A tryptophan flanked by leucines and charged residues marks the largely helical site on this target, a bacterial ferritin/DPS domain-containing protein. Its partner here was a 93-residue minibinder. All structures were modeled, so every effect on binding is a prediction and not a measurement.

Target sequence: MENDGNFSDISKHQCLRDDNRESISPEQMLAELRADNRELTRCLRLTHVACEKHNDVATASSIENWIDETERRTWFLSETVRDL

Starting binder: SESEKELKELLKQFVELAEDIEDDADEAVEKVNKYMPGMSPEKREFILEAYKAAIEEVAEALKALAAMVDDDDLKKKAEKVVKKLEELVKKLS

Predicted complex (target, then binder):
């Protein structure tokens, strides 16, 4: 319970207001998008486990597709950050 | 039950993720179009489309999880976030 509000100890909702870097760099935007996709993948995997326990085959199948898509986006974003 | 408790916690995690993605994407939309002159049009489009795809998947996952949970307050929270995400998708289109 105490850990739910501290996804990495970063309170991004408040930190965005304190972020003096209004001119966030392209590299930082890509890194934030990549981190969001990684977190989405993690949450989708947990949801998949829950759907399997509840025998919700249709939802589990959709989640498998979304996991694949998010992992591919994370990979592309990692290449994009390193390229140029 | 324990299983329902796990689903509720998971839905809360997704709501928090959706809020994070919404904030990041909202900032990205403004800055990609206005403040990043060194970015090629192709890279700009990729970033915007990547946010759009992630937002759509989060919205769909929220709907699916909300359908499994028997908690009206949590369902309402999820629906509010889904509406915000759908509006953000329109901004990215």
């Amino acid at each position: 319970m105490e850990n739910d509000g501290n996804f990495s100890d970063i309170s991004k909702h408040q930190c965005l207001r304190d972020d003096n870097r209004e001119s966030i760099s392209p590299e930082q935007m890509l890194a934030e998008l990549r981190a969001d996709n990684r977190e989405l993948t993690r949450c989708l995997r947990l949801t998949h486990v829950a759907c399997e326990k509840h025998n919700d085959v249709a939802t589990a199948s959709s989640i498998e597709n979304w996991i694949d898509e998010t992992e591919r986006r994370t990979w592309f974003l990692s290449e994009t950050v390193r390229d140029l | 039950s324990e299983s329902e408790k796990e689903l509720k916690e998971l839905l809360k995690q997704f709501v928090e993720l959706a809020e994070d993605i919404e904030d990041d994407a909202d900032e990205a939309v403004e800055k990609v179009n206005k403040y990043m002159p060194g970015m090629s049009p192709e890279k700009r489009e990729f970033i915007l489309e990547a946010y759009k795809a992630a937002i759509e998947e989060v919205a769909e996952a929220l709907k699916a999880l909300a359908a499994m949970v028997d908690d009206d307050d949590l369902k309402k929270k999820a629906e509010k976030v889904v509406k915000k995400l759908e509006e953000l998708v329109k901004k990215l289109s």

Each variant was made from the parent sequence, meaning the best binder up to that point. The first, A61W, replaced an alanine in the binder's third helix that rested against target Trp66. Predicted binding was greatly reduced, and no reliable binding mode emerged. The indole was probably too large for the space beside the target's own tryptophan.

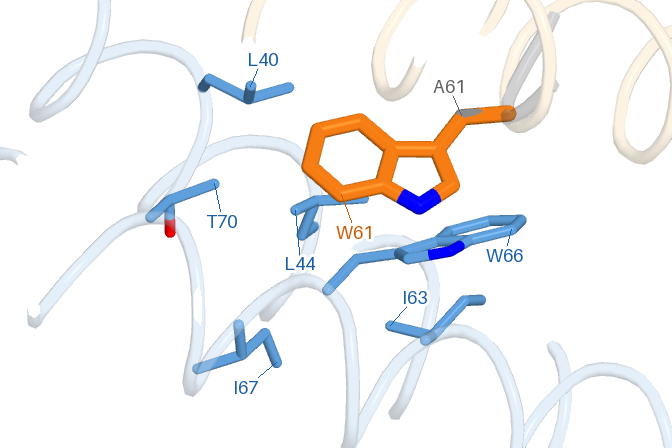
A61W overlaid on the parent's pose near target Leu44 and Trp66, with the old side chain gray, the new one orange and target residues blue. Throughout, dashed lines are the polar contacts of just the one model drawn; the text goes by what most predictions agree on, which may be fewer bonds.

Earlier in the same helix, F46I exchanged a ring that lay against target Phe76 and Leu77 for a branched side chain. Predicted affinity decreased. Isoleucine retained Phe76 but lost Leu77, suggesting a loss of nonpolar contact that new hydrogen bonds elsewhere did not repay.

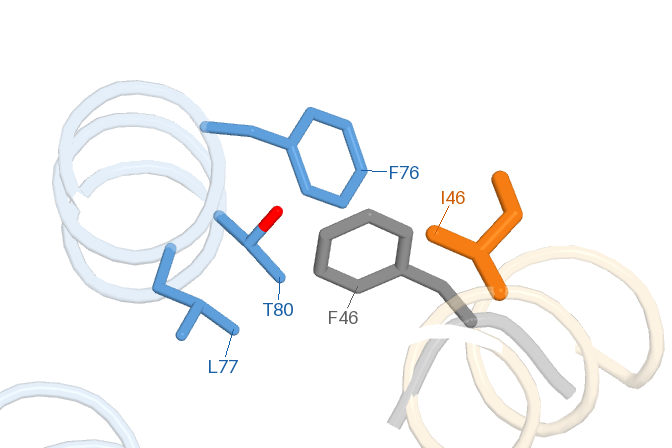
F46I beside target Phe76, Leu77 and Thr80.

I21T+I47V+E57D+L65P altered residues that touched, respectively, target Asp36, Leu30, Trp66 and Thr47; binder Glu57 also formed a salt bridge with target Arg73. The calculation strongly disfavored the variant and could not place it with confidence. Proline may have disrupted the third helix, although its effect cannot be separated from the others.

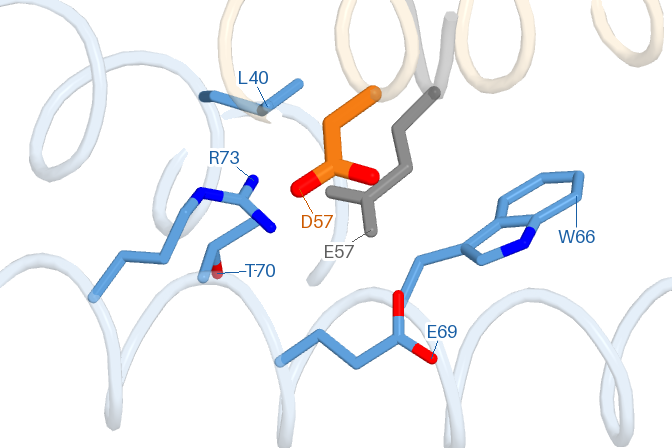
E57D overlaid on the parent's pose near target Trp66, Glu69 and Arg73.

In the second helix, A28T enlarged an alanine that only grazed target Met29. This was predicted to impair binding severely, leaving the binder's position uncertain. So slight a contact explains little, but a β-branched residue may have disturbed the helix or its packing.

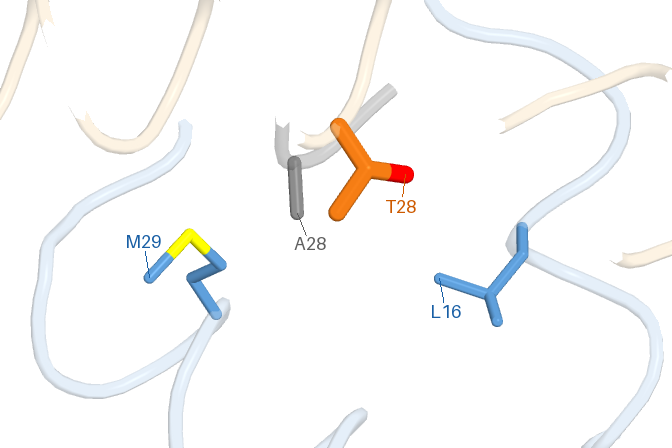
A28T with target Leu16 and Met29.

L17Y+A28R+M36H+L65F changed that alanine along with three hydrophobic residues. Binder Leu17 had lain against target Glu39, Leu40 and Cys43, Met36 against target Pro26 and Met29, and Leu65 against target Thr47. Predicted affinity decreased sharply, and no dependable complex was obtained. Added bulk or polarity at any of these positions could have been responsible.

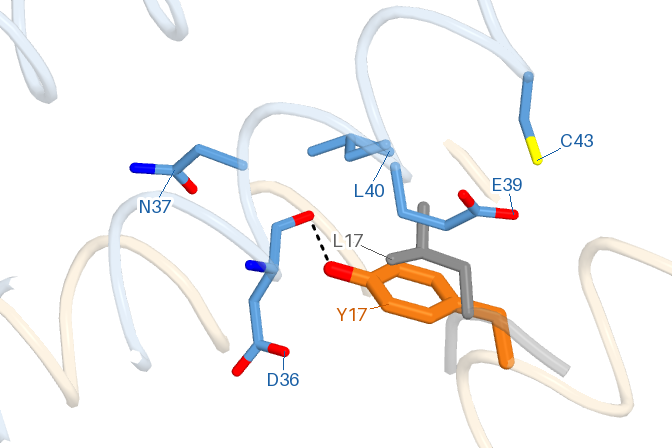
L17Y among target Glu39, Leu40 and Cys43.

I21S trimmed the first-helix isoleucine that leaned on target Asp36. The substitution was predicted to destabilize the complex greatly. No trustworthy arrangement remained to inspect, but the result suggested that nonpolar bulk mattered here, even opposite an acidic residue.

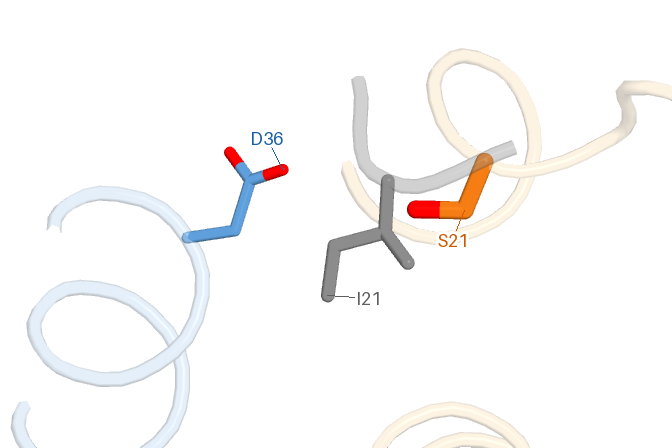
I21S opposite target Asp36.

I21R instead placed a positive charge at that contact with target Asp36. Predicted binding was again much reduced. Arginine did form a salt bridge with the aspartate, while binder Ala50 lost contact with target Leu33. An ion pair must repay the cost of shedding water, and this one apparently could not replace the isoleucine's packing.

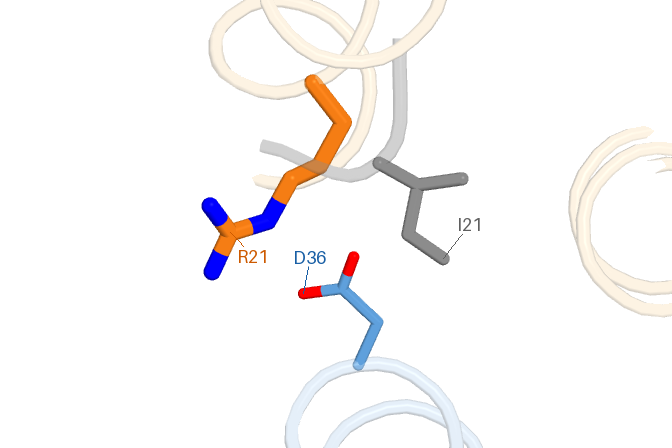
I21R opposite target Asp36.

The neighboring substitution D20Y replaced an aspartate that only brushed target Asp36. Predicted affinity increased, and this variant became the parent sequence. Tyrosine also made little contact with Asp36, so direct packing did not explain the gain. Removing a charge near an acidic surface may have helped, as may adjustments elsewhere, including a new salt bridge from binder Lys43 to target Asp83.

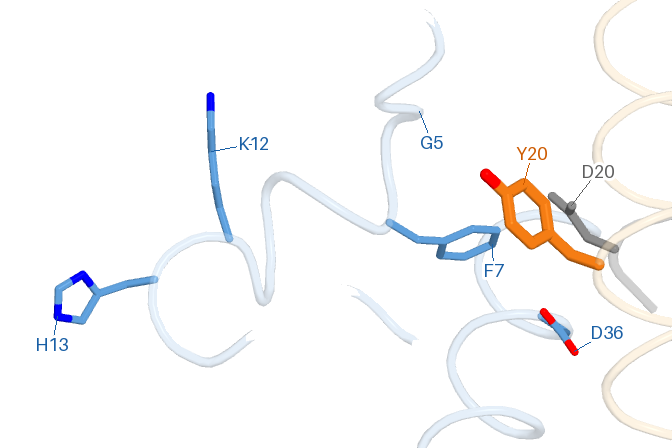
D20Y with target Phe7, His13 and Asp36.

L7D+D23E+F46M+A61V spanned two helices. In the parent, Leu7 touched target His54, Asp23 lay near the like charge of target Asp19, Phe46 met target Arg73 and Phe76, and Ala61 skimmed target Leu44 and Trp66. The combination was favored by the calculation and carried forward.

Binder Asp7 formed a salt bridge with target Lys53 and a hydrogen bond with His54, while Val61 fitted against target Thr47 and Trp66. Binder Met46 kept target Phe76, and Glu23 had no persistent partner. Charge pairing and modestly fuller packing were both plausible contributors, but neither was tested alone.

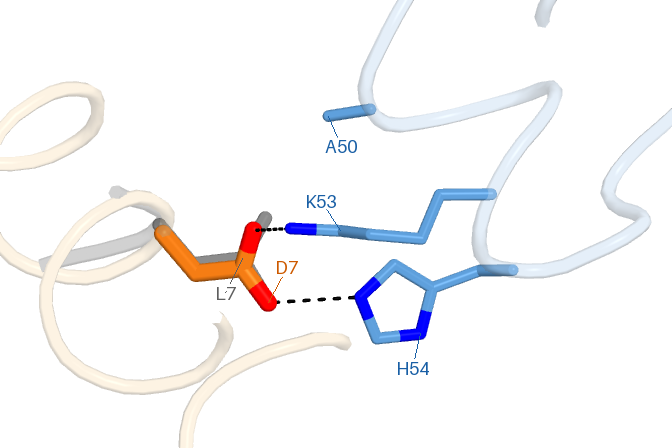
L7D beside target Ala50, Lys53 and His54.

L10F+L17K+I21V+M68V replaced four hydrophobic binder residues: Leu10 on target Leu46 and Thr47, Leu17 on target Glu39 and Leu40, Ile21 on target Asp36, and Met68 on target Ala50, Cys51 and His54. A large decrease in predicted affinity followed. Although Phe10 added target Cys43, Val21 lost steady contact and Val68 retained only target His54. Binder Lys17 paired with target Glu39 but approached the positive Arg42, and both it and binder Phe14 failed to pack against target Leu40. The lost packing probably outweighed the additions.

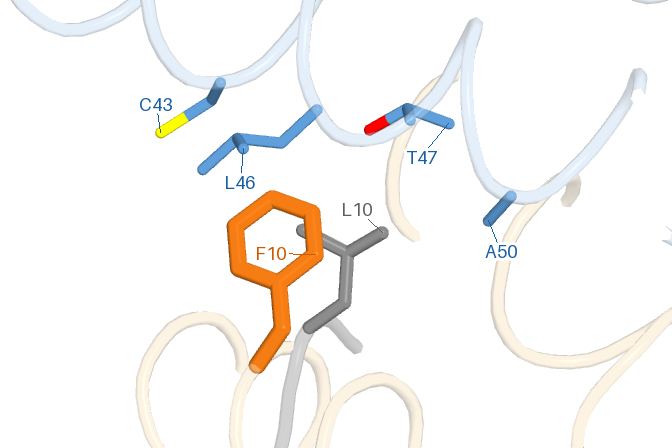
L10F among target Cys43, Leu46 and Thr47.

E6T+D7L+Y20D+Y51F removed both carboxylates paired with target Lys53, the tyrosine near target Asp36, and the hydroxyl of binder Tyr51, a residue lying against target Met29 and Leu33. Predicted binding was reduced. Both salt bridges to Lys53 and the hydrogen bond to target His54 disappeared, and Phe51 kept only target Leu33. This was consistent with a useful polar network, though reversing D20Y may also have contributed.

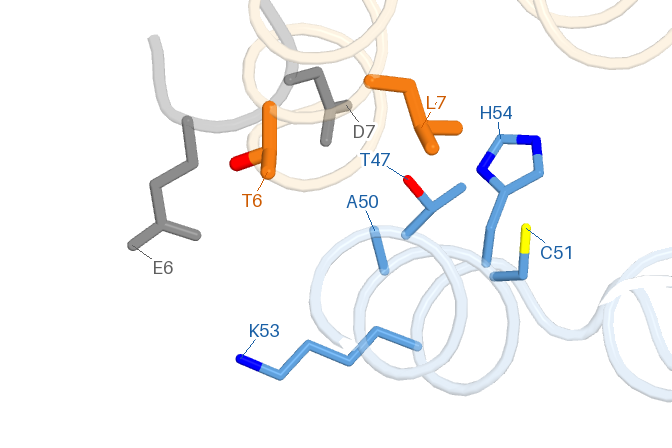
D7L and E6T near target Ala50, Lys53 and His54.

E6D shortened just one of the side chains bridging to target Lys53. Predicted binding was essentially unchanged, and the parent sequence was retained. Binder Asp6 scarcely reached the lysine, which suggested that this bridge was dispensable while Asp7 supplied another.

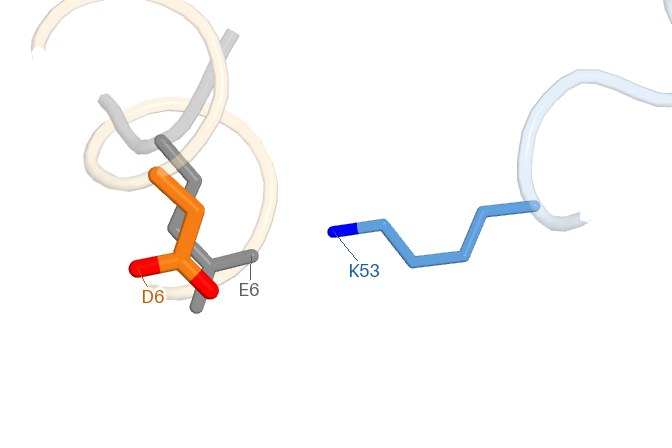
E6D beside target Lys53.

L10S+L17Y+M36V+A64Y changed the two first-helix leucines facing target Leu46 and Leu40, the loop methionine covering target Pro26, Met29 and Leu30, and an alanine just reaching target Thr59. The set was predicted to destabilize the complex markedly. Binder Tyr17 hydrogen-bonded to the backbone of target Asp36, and Tyr64 gained packing and a hydrogen bond to target Asp56. However, Ser10 and Val36 had no stable contact with the target, and the tyrosines apparently could not compensate.

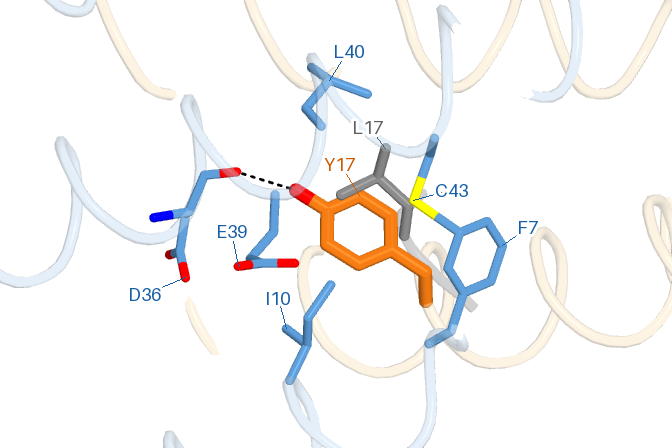
L17Y near target Asp36, Glu39 and Leu40.

In L17Y+M36F+M46S+V61Y, binder Leu17 and Met36 were replaced again, together with Met46 on target Phe76 and Val61 on target Thr47 and Trp66. This variant was strongly disfavored by the calculation. Yet Phe36 and Ser46 preserved their predecessors' partners, and Tyr61 packed widely, forming hydrogen bonds to target Thr47 and the Cys43 backbone. Meanwhile, Tyr17 missed target Leu40, and binder Asp7 lost its bridge to target Lys53. Accommodating the larger rings may have displaced other parts of the interface.

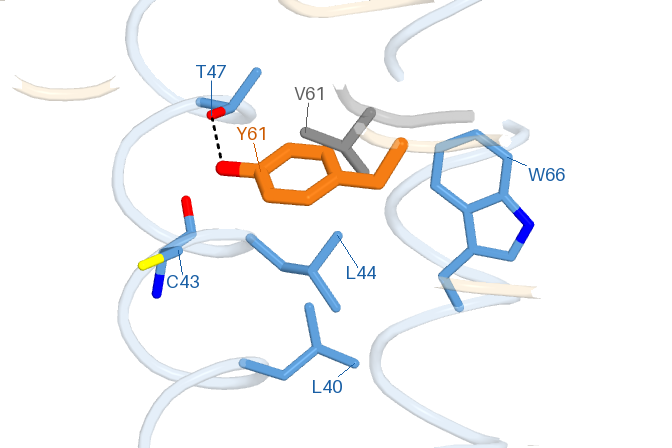
V61Y among target Cys43, Leu44, Thr47 and Trp66.

M68K put a charge on the third helix where methionine touched target Ala50, Cys51 and His54. There was little change in predicted affinity, so methionine stayed. Lysine kept the latter two contacts and bridged to target Asp56, but binder Ser3 and Asp7 lost their hydrogen bond and salt bridge to target Lys53. The gains and losses may have canceled.

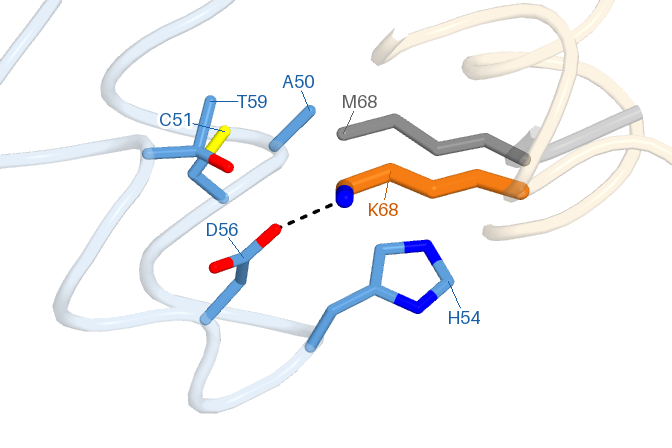
M68K near target Cys51, His54 and Asp56.

E57I replaced a glutamate with mixed surroundings on the target: it lay against Leu40 and Trp66, hydrogen-bonded to Thr70 and bridged to Arg73, close to the negative Glu69. The substitution was predicted to improve binding and was kept. Isoleucine gave up the polar bonds and nestled against target Leu40, Leu44 and Trp66. Covering this hydrophobic patch and relieving repulsion were probably worth more than the bonds surrendered.

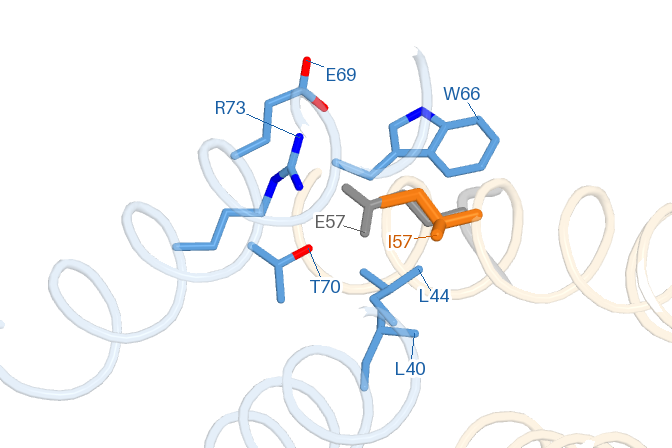
E57I with target Leu40, Leu44, Trp66, Glu69 and Arg73.

The best design was therefore L7D+D20Y+D23E+F46M+E57I+A61V, with a confidently modeled interface and predicted binding greatly improved over the start.

Final binder: SESEKEDKELLKQFVELAEYIEEDADEAVEKVNKYMPGMSPEKREMILEAYKAAIEIVAEVLKALAAMVDDDDLKKKAEKVVKKLEELVKKLS

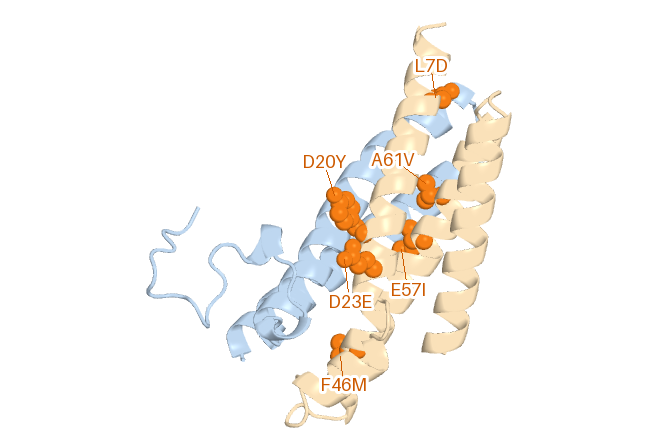
The final complex, with the target pale blue, the binder pale orange and side chains that differ from the start as orange spheres.

Against this target, the predictions favor a nonpolar center, with binder Phe14, Leu17, Ile57, Val58 and Val61 covering the surface around target Leu40, Leu44 and Trp66. Hydrophobic side chains at binder positions 10, 21, 36 and 46 extend that surface, with isoleucine preferred at 21. At the edges, the favored design pairs binder Asp7 with target Lys53 and His54, and binder Lys43 with target Asp83. Tyrosine is preferred to aspartate at position 20, whereas positions 6 and 68 tolerate some variation.

The calculations argue against large aromatics at binder position 61, serine or arginine at 21, threonine at 28 and isoleucine at 46. Less directly, they discourage replacing Leu17, shortening the hydrophobic contacts or putting proline in a helix. They give little reason to trade well-fitted nonpolar packing for an extra salt bridge or hydrogen bond.